Interviewer: How does a nanobody grip a helical surface where greasy side chains lie among arginines? That is the problem posed by this HPt domain-containing protein from Flavobacteriales.

The target is: MDKHYDLTYLHQVFHGQEAKVRRIVALFVARAEVLDRQMMSCIRQSRLFDLHPVATTLSAGVRMLGLTSLESLVQDIERCSKERVDMHRLPALVSQLHGSLNAVCQSMSQDLARS

The starting nanobody is: QVQLVESGGGLVQPGGSLRLSCAASGSTDGISIVGWYRQAPGKQRELVAHIIGNVGTEYADSVKGRFTISRDNAKNTVYLQMNSLKPEDTAVYYCNEERVEFNIATFNTRRIYNSWGQGTQVTVSS

In silico complex, binder last:
């Protein structure tokens, strides 16, 4: 089974403090839901330039939690909205991110429940 | 000012069940962390369970396997399902809601607010 995320960095930073790692993962899932809603709202309202700060915020979490399956997708959204190039792609990119991010967050939530 | 309303307490026999409800705030600012605490006469208030967003659940060792915390976002309500109740579960149960901003890059949180309910009595007796 392909792993949707990698907690190696968090375990290194917190020296295997499982309670802290679990808390951070839970906070990330909650924050990601907010960011997802913000991006979908930007697309719905045609506020494409507002995607840049939201994508930059999510990009930090993507790298810190080893969300490699999302990395290029978030980078594309960030680049297109920041550099104002290929902006016609943004609705499709955000829609794809919505599906992939929900899948990752569901996986994290299932893993938190098993502990 | 945010106010929390607990309900669902009562008198129950050992082995019985109760479901406590905490009507949490309707605010969408930050991340909601709700905890259930209990205080028996002459004892300190103790954490029973908490939930971060819809997932990050944690339980006191004394209630693991018997109690379940959950959230219904549509109703802005957090539940504590208490099964297999024992006399030592007798206490006033309080809910607490903390709302925080979470910084993904630093893992830091900043408290937006913190609020307590007035409590609901749970009595487990023959």

Designer: It has to cover nonpolar surface while leaving charges with water or a partner. All structures and binding effects here are model predictions, and experiments might disagree. Numbering is sequential along each chain, with no antibody scheme.

Interviewer: Take G to L at position 56, in the binder's CDR2, where glycine only grazes target A26 and L112. Would that mature affinity?

Designer: Yes, predicted affinity improves, and this becomes the running best. L56 rests against target R22 and A26, and binder V55 gains target A30. Leucine probably covers helix surface that glycine leaves bare.

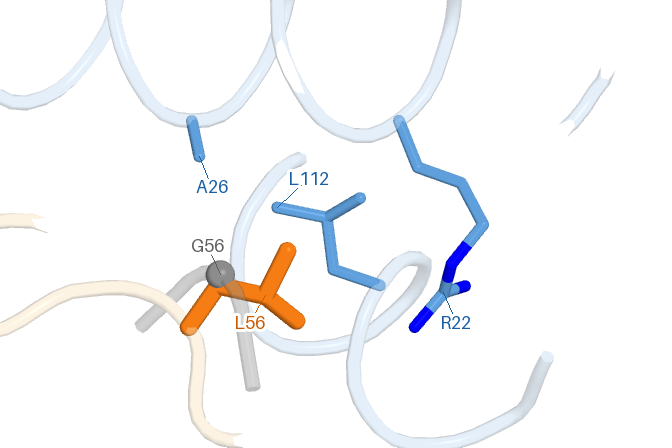
G to L at position 56 beside target R22, A26 and L112, with the old side chain gray, the new one orange and target residues blue. Dashes in these pictures mark polar contacts in a single prediction; the discussion ignores those that don't recur across predictions.

Interviewer: In CDR1, I31 sits against target L27, A30 and R31. How does I to F at position 31 affect complex formation?

Designer: It is predicted to be disfavoured, so isoleucine stays. The ring keeps those partners and adds target V34, while CDR3 contacts shift and binder F107 loses target Y9. The extra bulk may disturb how the neighbouring loop sits.

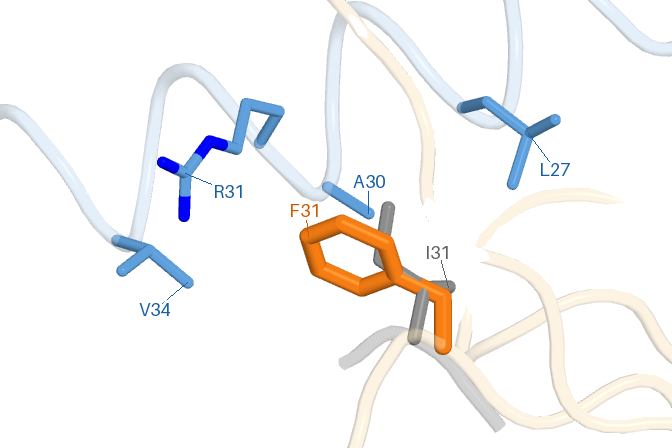
I to F at position 31, with target L27, A30, R31 and V34.

Interviewer: Try I to M at position 31, I to V at 33, F to Y at 102 and F to K at 107. Binder I31 has the same partners, and I33 skims target R23 and L27. In CDR3, F102 meets target I24, L27, F28 and R31, and F107 meets target Y9, L10, I24, M64 and L65. Tighter, looser or the same?

Designer: Far looser by prediction, with no reliable bound arrangement. Lysine in a greasy patch is a plausible cause, but four simultaneous replacements prevent assigning blame.

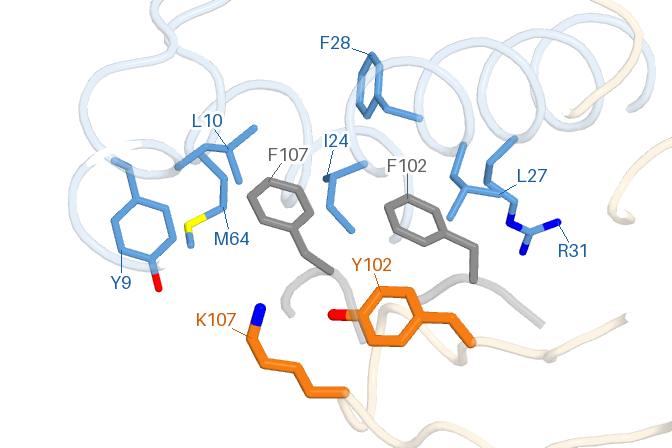
F to Y at position 102 and F to K at 107, overlaid on the earlier pose near target Y9, I24, F28 and M64.

Interviewer: Binder I104 leans on target F28 and R31. With I to K at position 104 alone, should we expect improvement?

Designer: No, expect a steep decline. The nanobody can no longer be placed with confidence. A positive charge probably fits poorly beside an aromatic ring and an arginine.

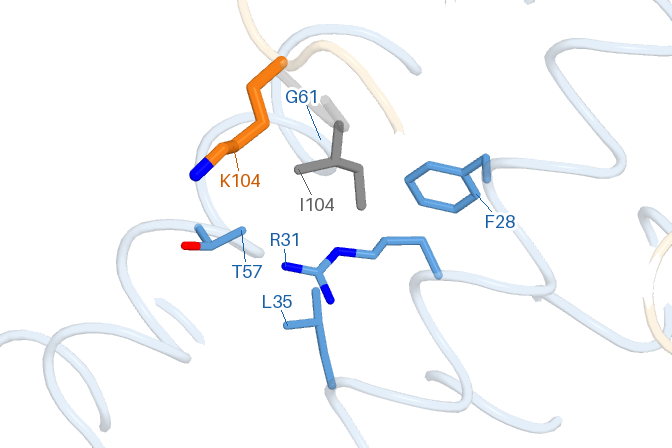
I to K at position 104, overlaid on the earlier pose near target F28, R31 and G61.

Interviewer: Say we combine I to L at position 104, against target F28 and R31, with F to D at 107, against the patch around target L10 and M64. Gain, loss or no real change?

Designer: A large predicted loss. L104 adds target T57, A60 and G61, but D107 hardly reaches its neighbours. Trading a ring for a carboxylate in nonpolar surroundings is the likelier culprit, though it isn't isolated.

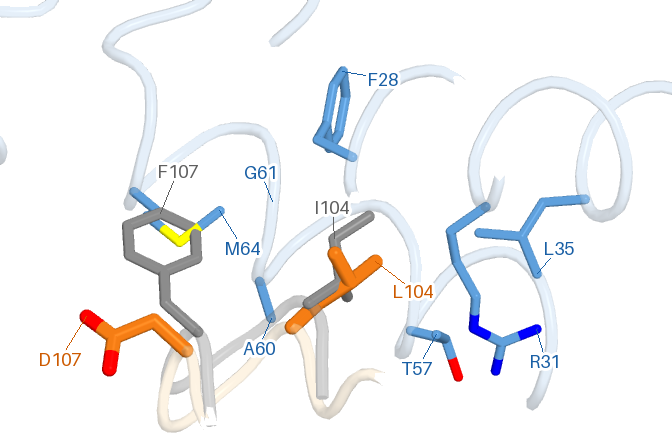
I to L at position 104 and F to D at 107, with target F28, R31, G61 and M64.

Interviewer: Binder V55 contacts target A26, V29 and A30, while binder T109 brushes target L27. Would V to N at position 55 with T to E at 109 be affinity-maturing?

Designer: No, predicted affinity stays about flat, and neither is kept. E109 forms salt bridges with target K20 and R23, while N55 retains only target V29. A gain may cancel a loss, or both may matter little.

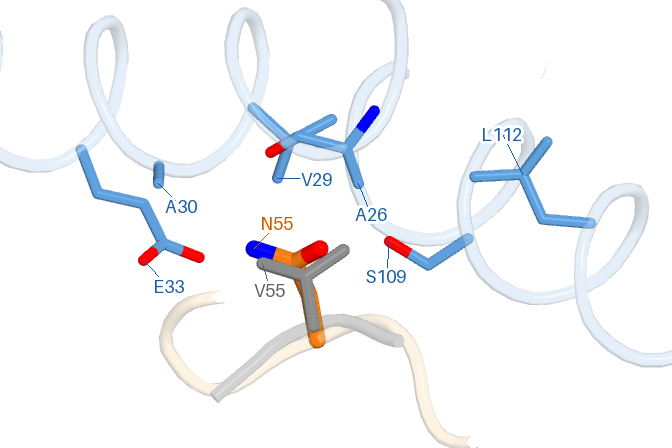
V to N at position 55, with target A26, V29 and A30.

Interviewer: Binder E58 forms a salt bridge with target R22. What does E to D at position 58 do to complex formation?

Designer: It is predicted to leave it essentially unaffected, and glutamate stays. Aspartate makes the same bridge, presumably because the flexible arginine accommodates a shorter acid.

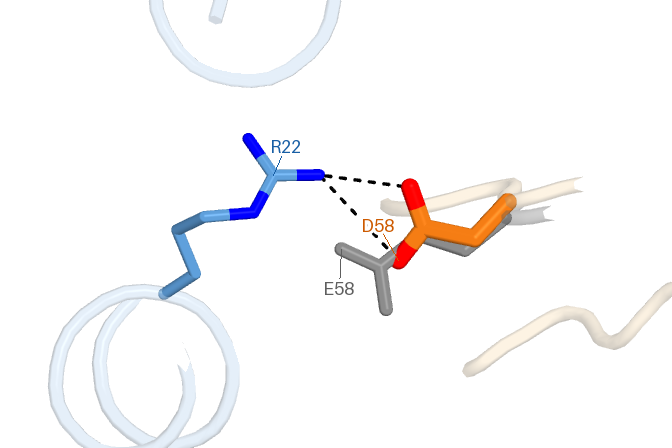
E to D at position 58, with target R22.

Interviewer: Consider I to L at position 31, V to P at 100, I to L at 104 and F to T at 107. Binder V100 grazes target L27, while the others cover target A30, F28 and M64 respectively, among other residues. Your verdict?

Designer: Much looser in the prediction, with no trustworthy pose to explain why. Proline could distort CDR3, or threonine could suit the greasy patch poorly.

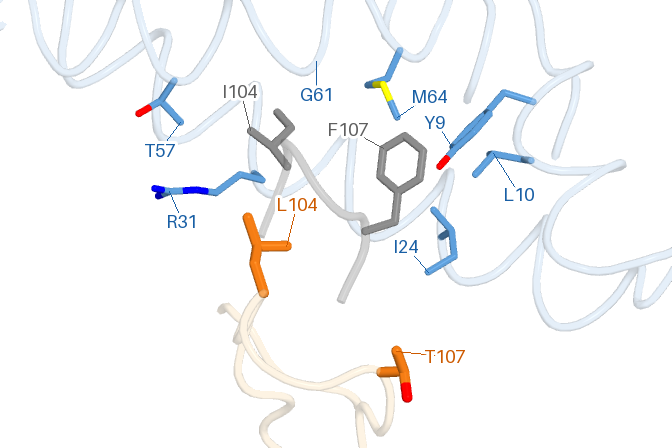
I to L at position 104 and F to T at 107, overlaid on the earlier pose near target Y9, I24, R31 and M64.

Interviewer: Now T to I at position 28, L to K at 56, F to Y at 102 and I to F at 104. Binder T28 has no steady partner, L56 touches target R22 and A26, and the other two share target F28 and R31. Should the binder improve?

Designer: No, expect a severe decline, with no dependable placement. Lysine may repel target R22, and the larger CDR3 side chains may crowd each other.

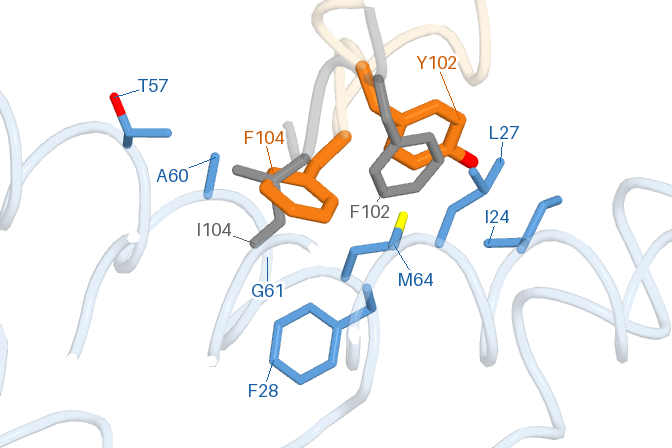
I to F at position 104 and F to Y at 102, with target L27, F28, T57 and G61.

Interviewer: Say we make only I to Y at position 104, again beside target F28 and R31. Gain, loss or neither?

Designer: A predicted loss. Tyrosine hydrogen-bonds to the backbone of target F28 and A32 and reaches target L35, T57, A60 and G61. These added contacts don't explain the decline; perhaps the rigid ring is costly to accommodate.

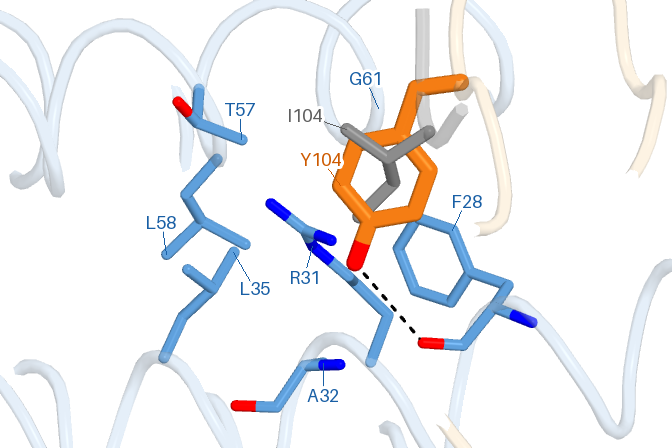
I to Y at position 104, with target F28, R31, A32 and L35.

Interviewer: Would F to L at position 102 with I to M at 104 mature affinity? Both old residues touch target F28 and R31, and F102 also touches target I24 and L27.

Designer: Yes, computed affinity rises, and both join L56 in the running best. L102 lies against target L27 and F28, with a backbone hydrogen bond to target R31. M104 extends to target T57 and G61, bonding backbone to backbone with the latter. More pliable side chains may let the loop settle, though neither earns the credit alone.

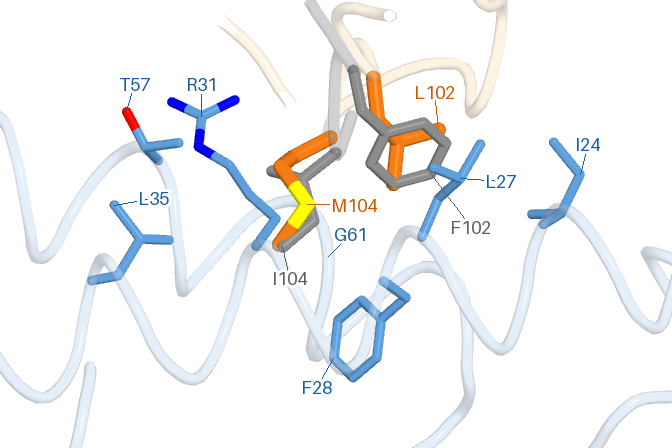
I to M at position 104 and F to L at 102, with target L27, F28, R31 and G61.

Interviewer: Predict complex formation with V to T at position 100, L to I at 102, F to G at 107 and N to L at 108. Binder V100 skims target R23 and L27, L102 sits as just described, and N108 has no steady partner. Binder F107 now covers target L10, I24, F28, G61, M64 and L65.

Designer: It is predicted to be favoured, and all four enter the running best. I102 contacts target L27, F28 and R31. T100 and G107 make only glancing contact, as does L108 near target V13 and F14. Elsewhere, binder I33 gains target L27, and binder T106 makes a backbone hydrogen bond to target Y9. Glycine may permit a loop shape that repays the lost ring, but its contribution isn't isolated.

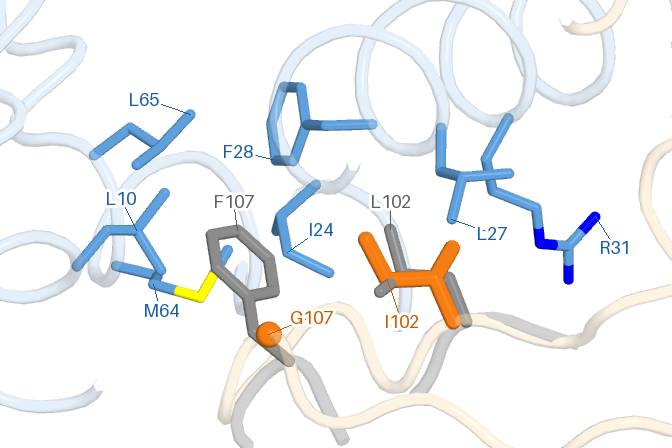
F to G at position 107 and L to I at 102, with target L10, I24, F28 and M64.

Interviewer: Binder G107 lightly touches target L10, F14, I24 and M64. Is G to N at position 107 tighter, looser or the same?

Designer: Far looser, as modelled. N107 presses on target L10 and F14, and binder M104 loses its backbone bond to target G61. Since phenylalanine fits here in earlier designs, polarity or loop shape seems a better explanation than size alone.

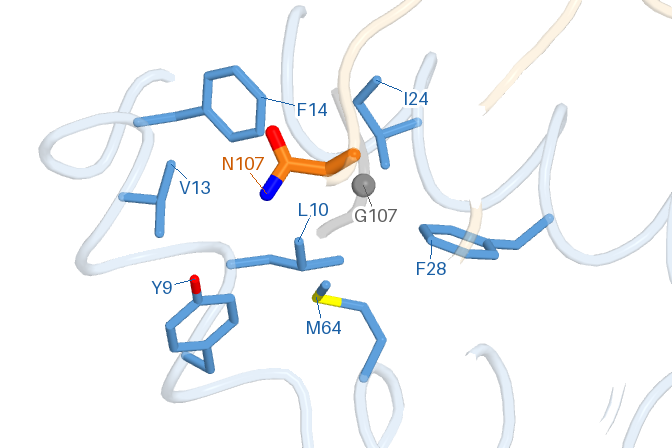
G to N at position 107, with target L10, F14, I24 and M64.

Interviewer: Binder I102 and M104 share target F28 and R31, and M104 bonds to target G61. Should I to L at position 102 with M to L at 104 improve things?

Designer: No, expect a decline. L102 trades target R31 for I24, and L104 loses target G61, including the hydrogen bond. Leucine at 102 appears in an earlier improvement, so I suspect the change at 104.

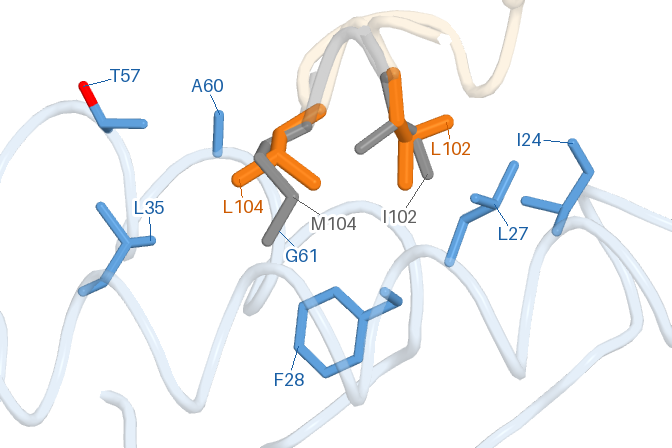
M to L at position 104 and I to L at 102, with target I24, F28, T57 and G61.

Interviewer: From those same residues and contacts, say we make I to F at position 102 with M to L at 104. Gain, loss or no real change?

Designer: A large predicted loss. F102 reaches target I24 and M64, but the hydrogen bonds to target G61 and Y9 disappear, as does the salt bridge from binder E98 to target R23. Only position 102 differs from the previous design, suggesting that the ring unseats this version of the loop.

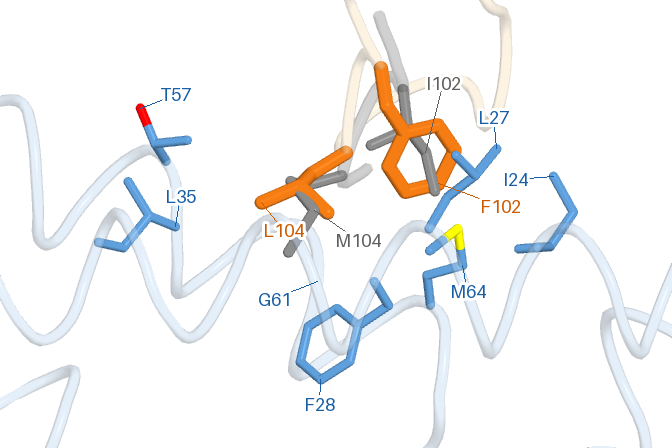
M to L at position 104 and I to F at 102, with target I24, F28, G61 and M64.

Interviewer: Take V to A at position 55, L to Q at 56, I to F at 102 and T to S at 109. Binder V55 covers target A26, V29 and A30, and L56 covers target A26 and L112. Binder I102 rests on target L27, F28 and R31, while T109 grazes target I24 and L27. Does affinity mature?

Designer: No, predicted affinity erodes sharply, and no convincing complex emerges. Thinner nonpolar contact from CDR2 may compound the effect of the ring at 102.

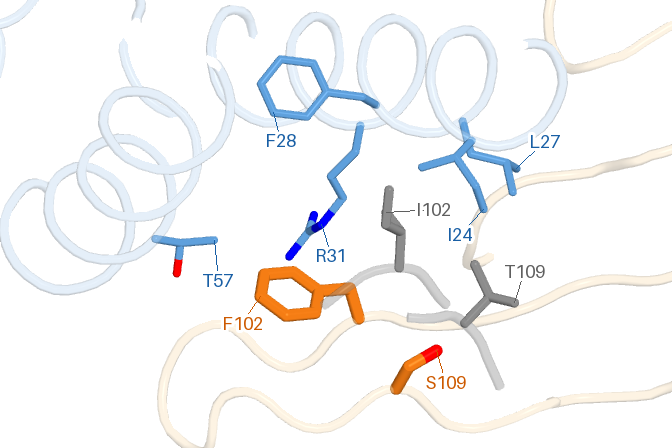
I to F at position 102 and T to S at 109, overlaid on the earlier pose near target I24, L27 and F28.

Interviewer: How about complex formation with L to S at position 56, T to V at 100, I to F at 102 and M to L at 104? Binder L56 meets target A26 and L112, T100 skims target R23 and L27, and the others flank target F28 and R31.

Designer: It is predicted to be strongly disfavoured. S56 only brushes target L112, and V100 target L27. F102 reaches target M64, but the bonds to target G61 and Y9 vanish again. The pair at 102 and 104 could account for this by itself.

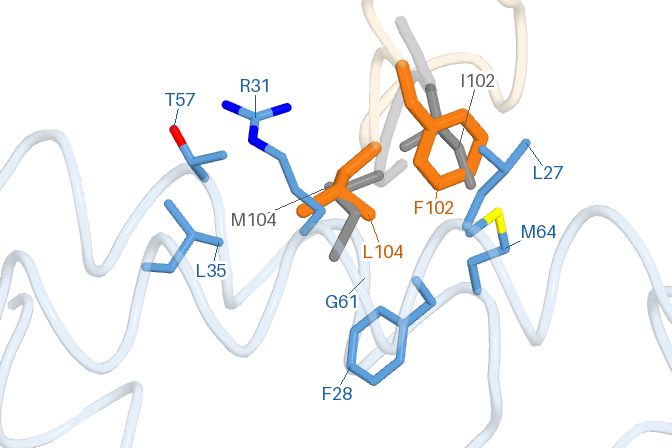
M to L at position 104 and I to F at 102, with target F28, R31, G61 and M64.

Interviewer: Binder E58 pairs with target R22, and binder G107 lies lightly over target L10, F14, I24 and M64. Your verdict on E to S at position 58 with G to D at 107?

Designer: Predicted binding is far looser, and the pose is uncertain. Serine cannot keep the salt bridge, and aspartate brings charge to a nonpolar patch, so either could contribute.

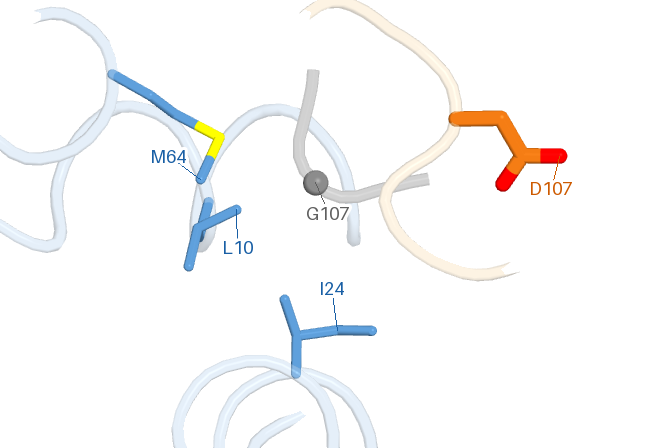
G to D at position 107, overlaid on the earlier pose near target L10, I24 and M64.

Interviewer: Which design comes out best overall?

Designer: The one carrying L56, T100, I102, M104, G107 and L108. It is predicted to bind far better than the start, with a confidently modelled interface.

Its sequence is: QVQLVESGGGLVQPGGSLRLSCAASGSTDGISIVGWYRQAPGKQRELVAHIIGNVLTEYADSVKGRFTISRDNAKNTVYLQMNSLKPEDTAVYYCNEERTEINMATGLTRRIYNSWGQGTQVTVSS

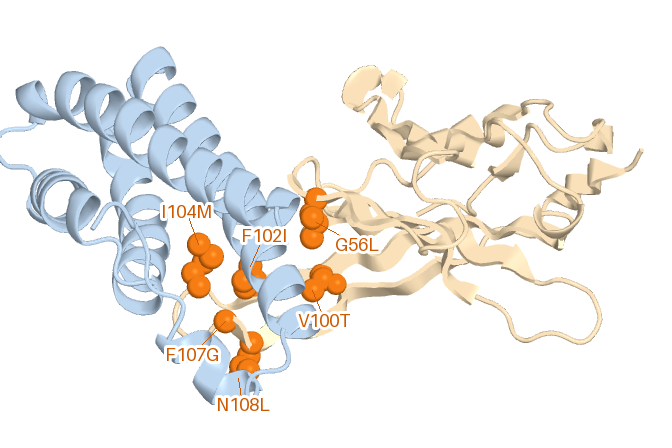
The whole final complex, with the target pale blue, the binder pale orange and side chains that differ from the start as orange spheres.

Interviewer: So what does this target want from a binder?

Designer: The predictions favour aliphatic side chains along the target helix from A26 to R31, supplied by binder I31, I33, I52, V55, L56 and I102. Leucine at 56 is the only replacement shown to help alone. At binder position 104 they favour flexible methionine reaching target T57 and G61, in a loop held by backbone hydrogen bonds to target G61 and Y9. Acids at binder positions 58 and 98 pair with target R22 and R23, and either acid serves at 58.

On the binder, they argue against phenylalanine at 31, lysine or tyrosine at 104, and restoring phenylalanine at 102 alongside leucine at 104. Position 107 accepts phenylalanine or, with its accompanying replacements, glycine, but every design with a polar or charged side chain there fares far worse. A well-seated CDR3 appears to matter more than extra contacts.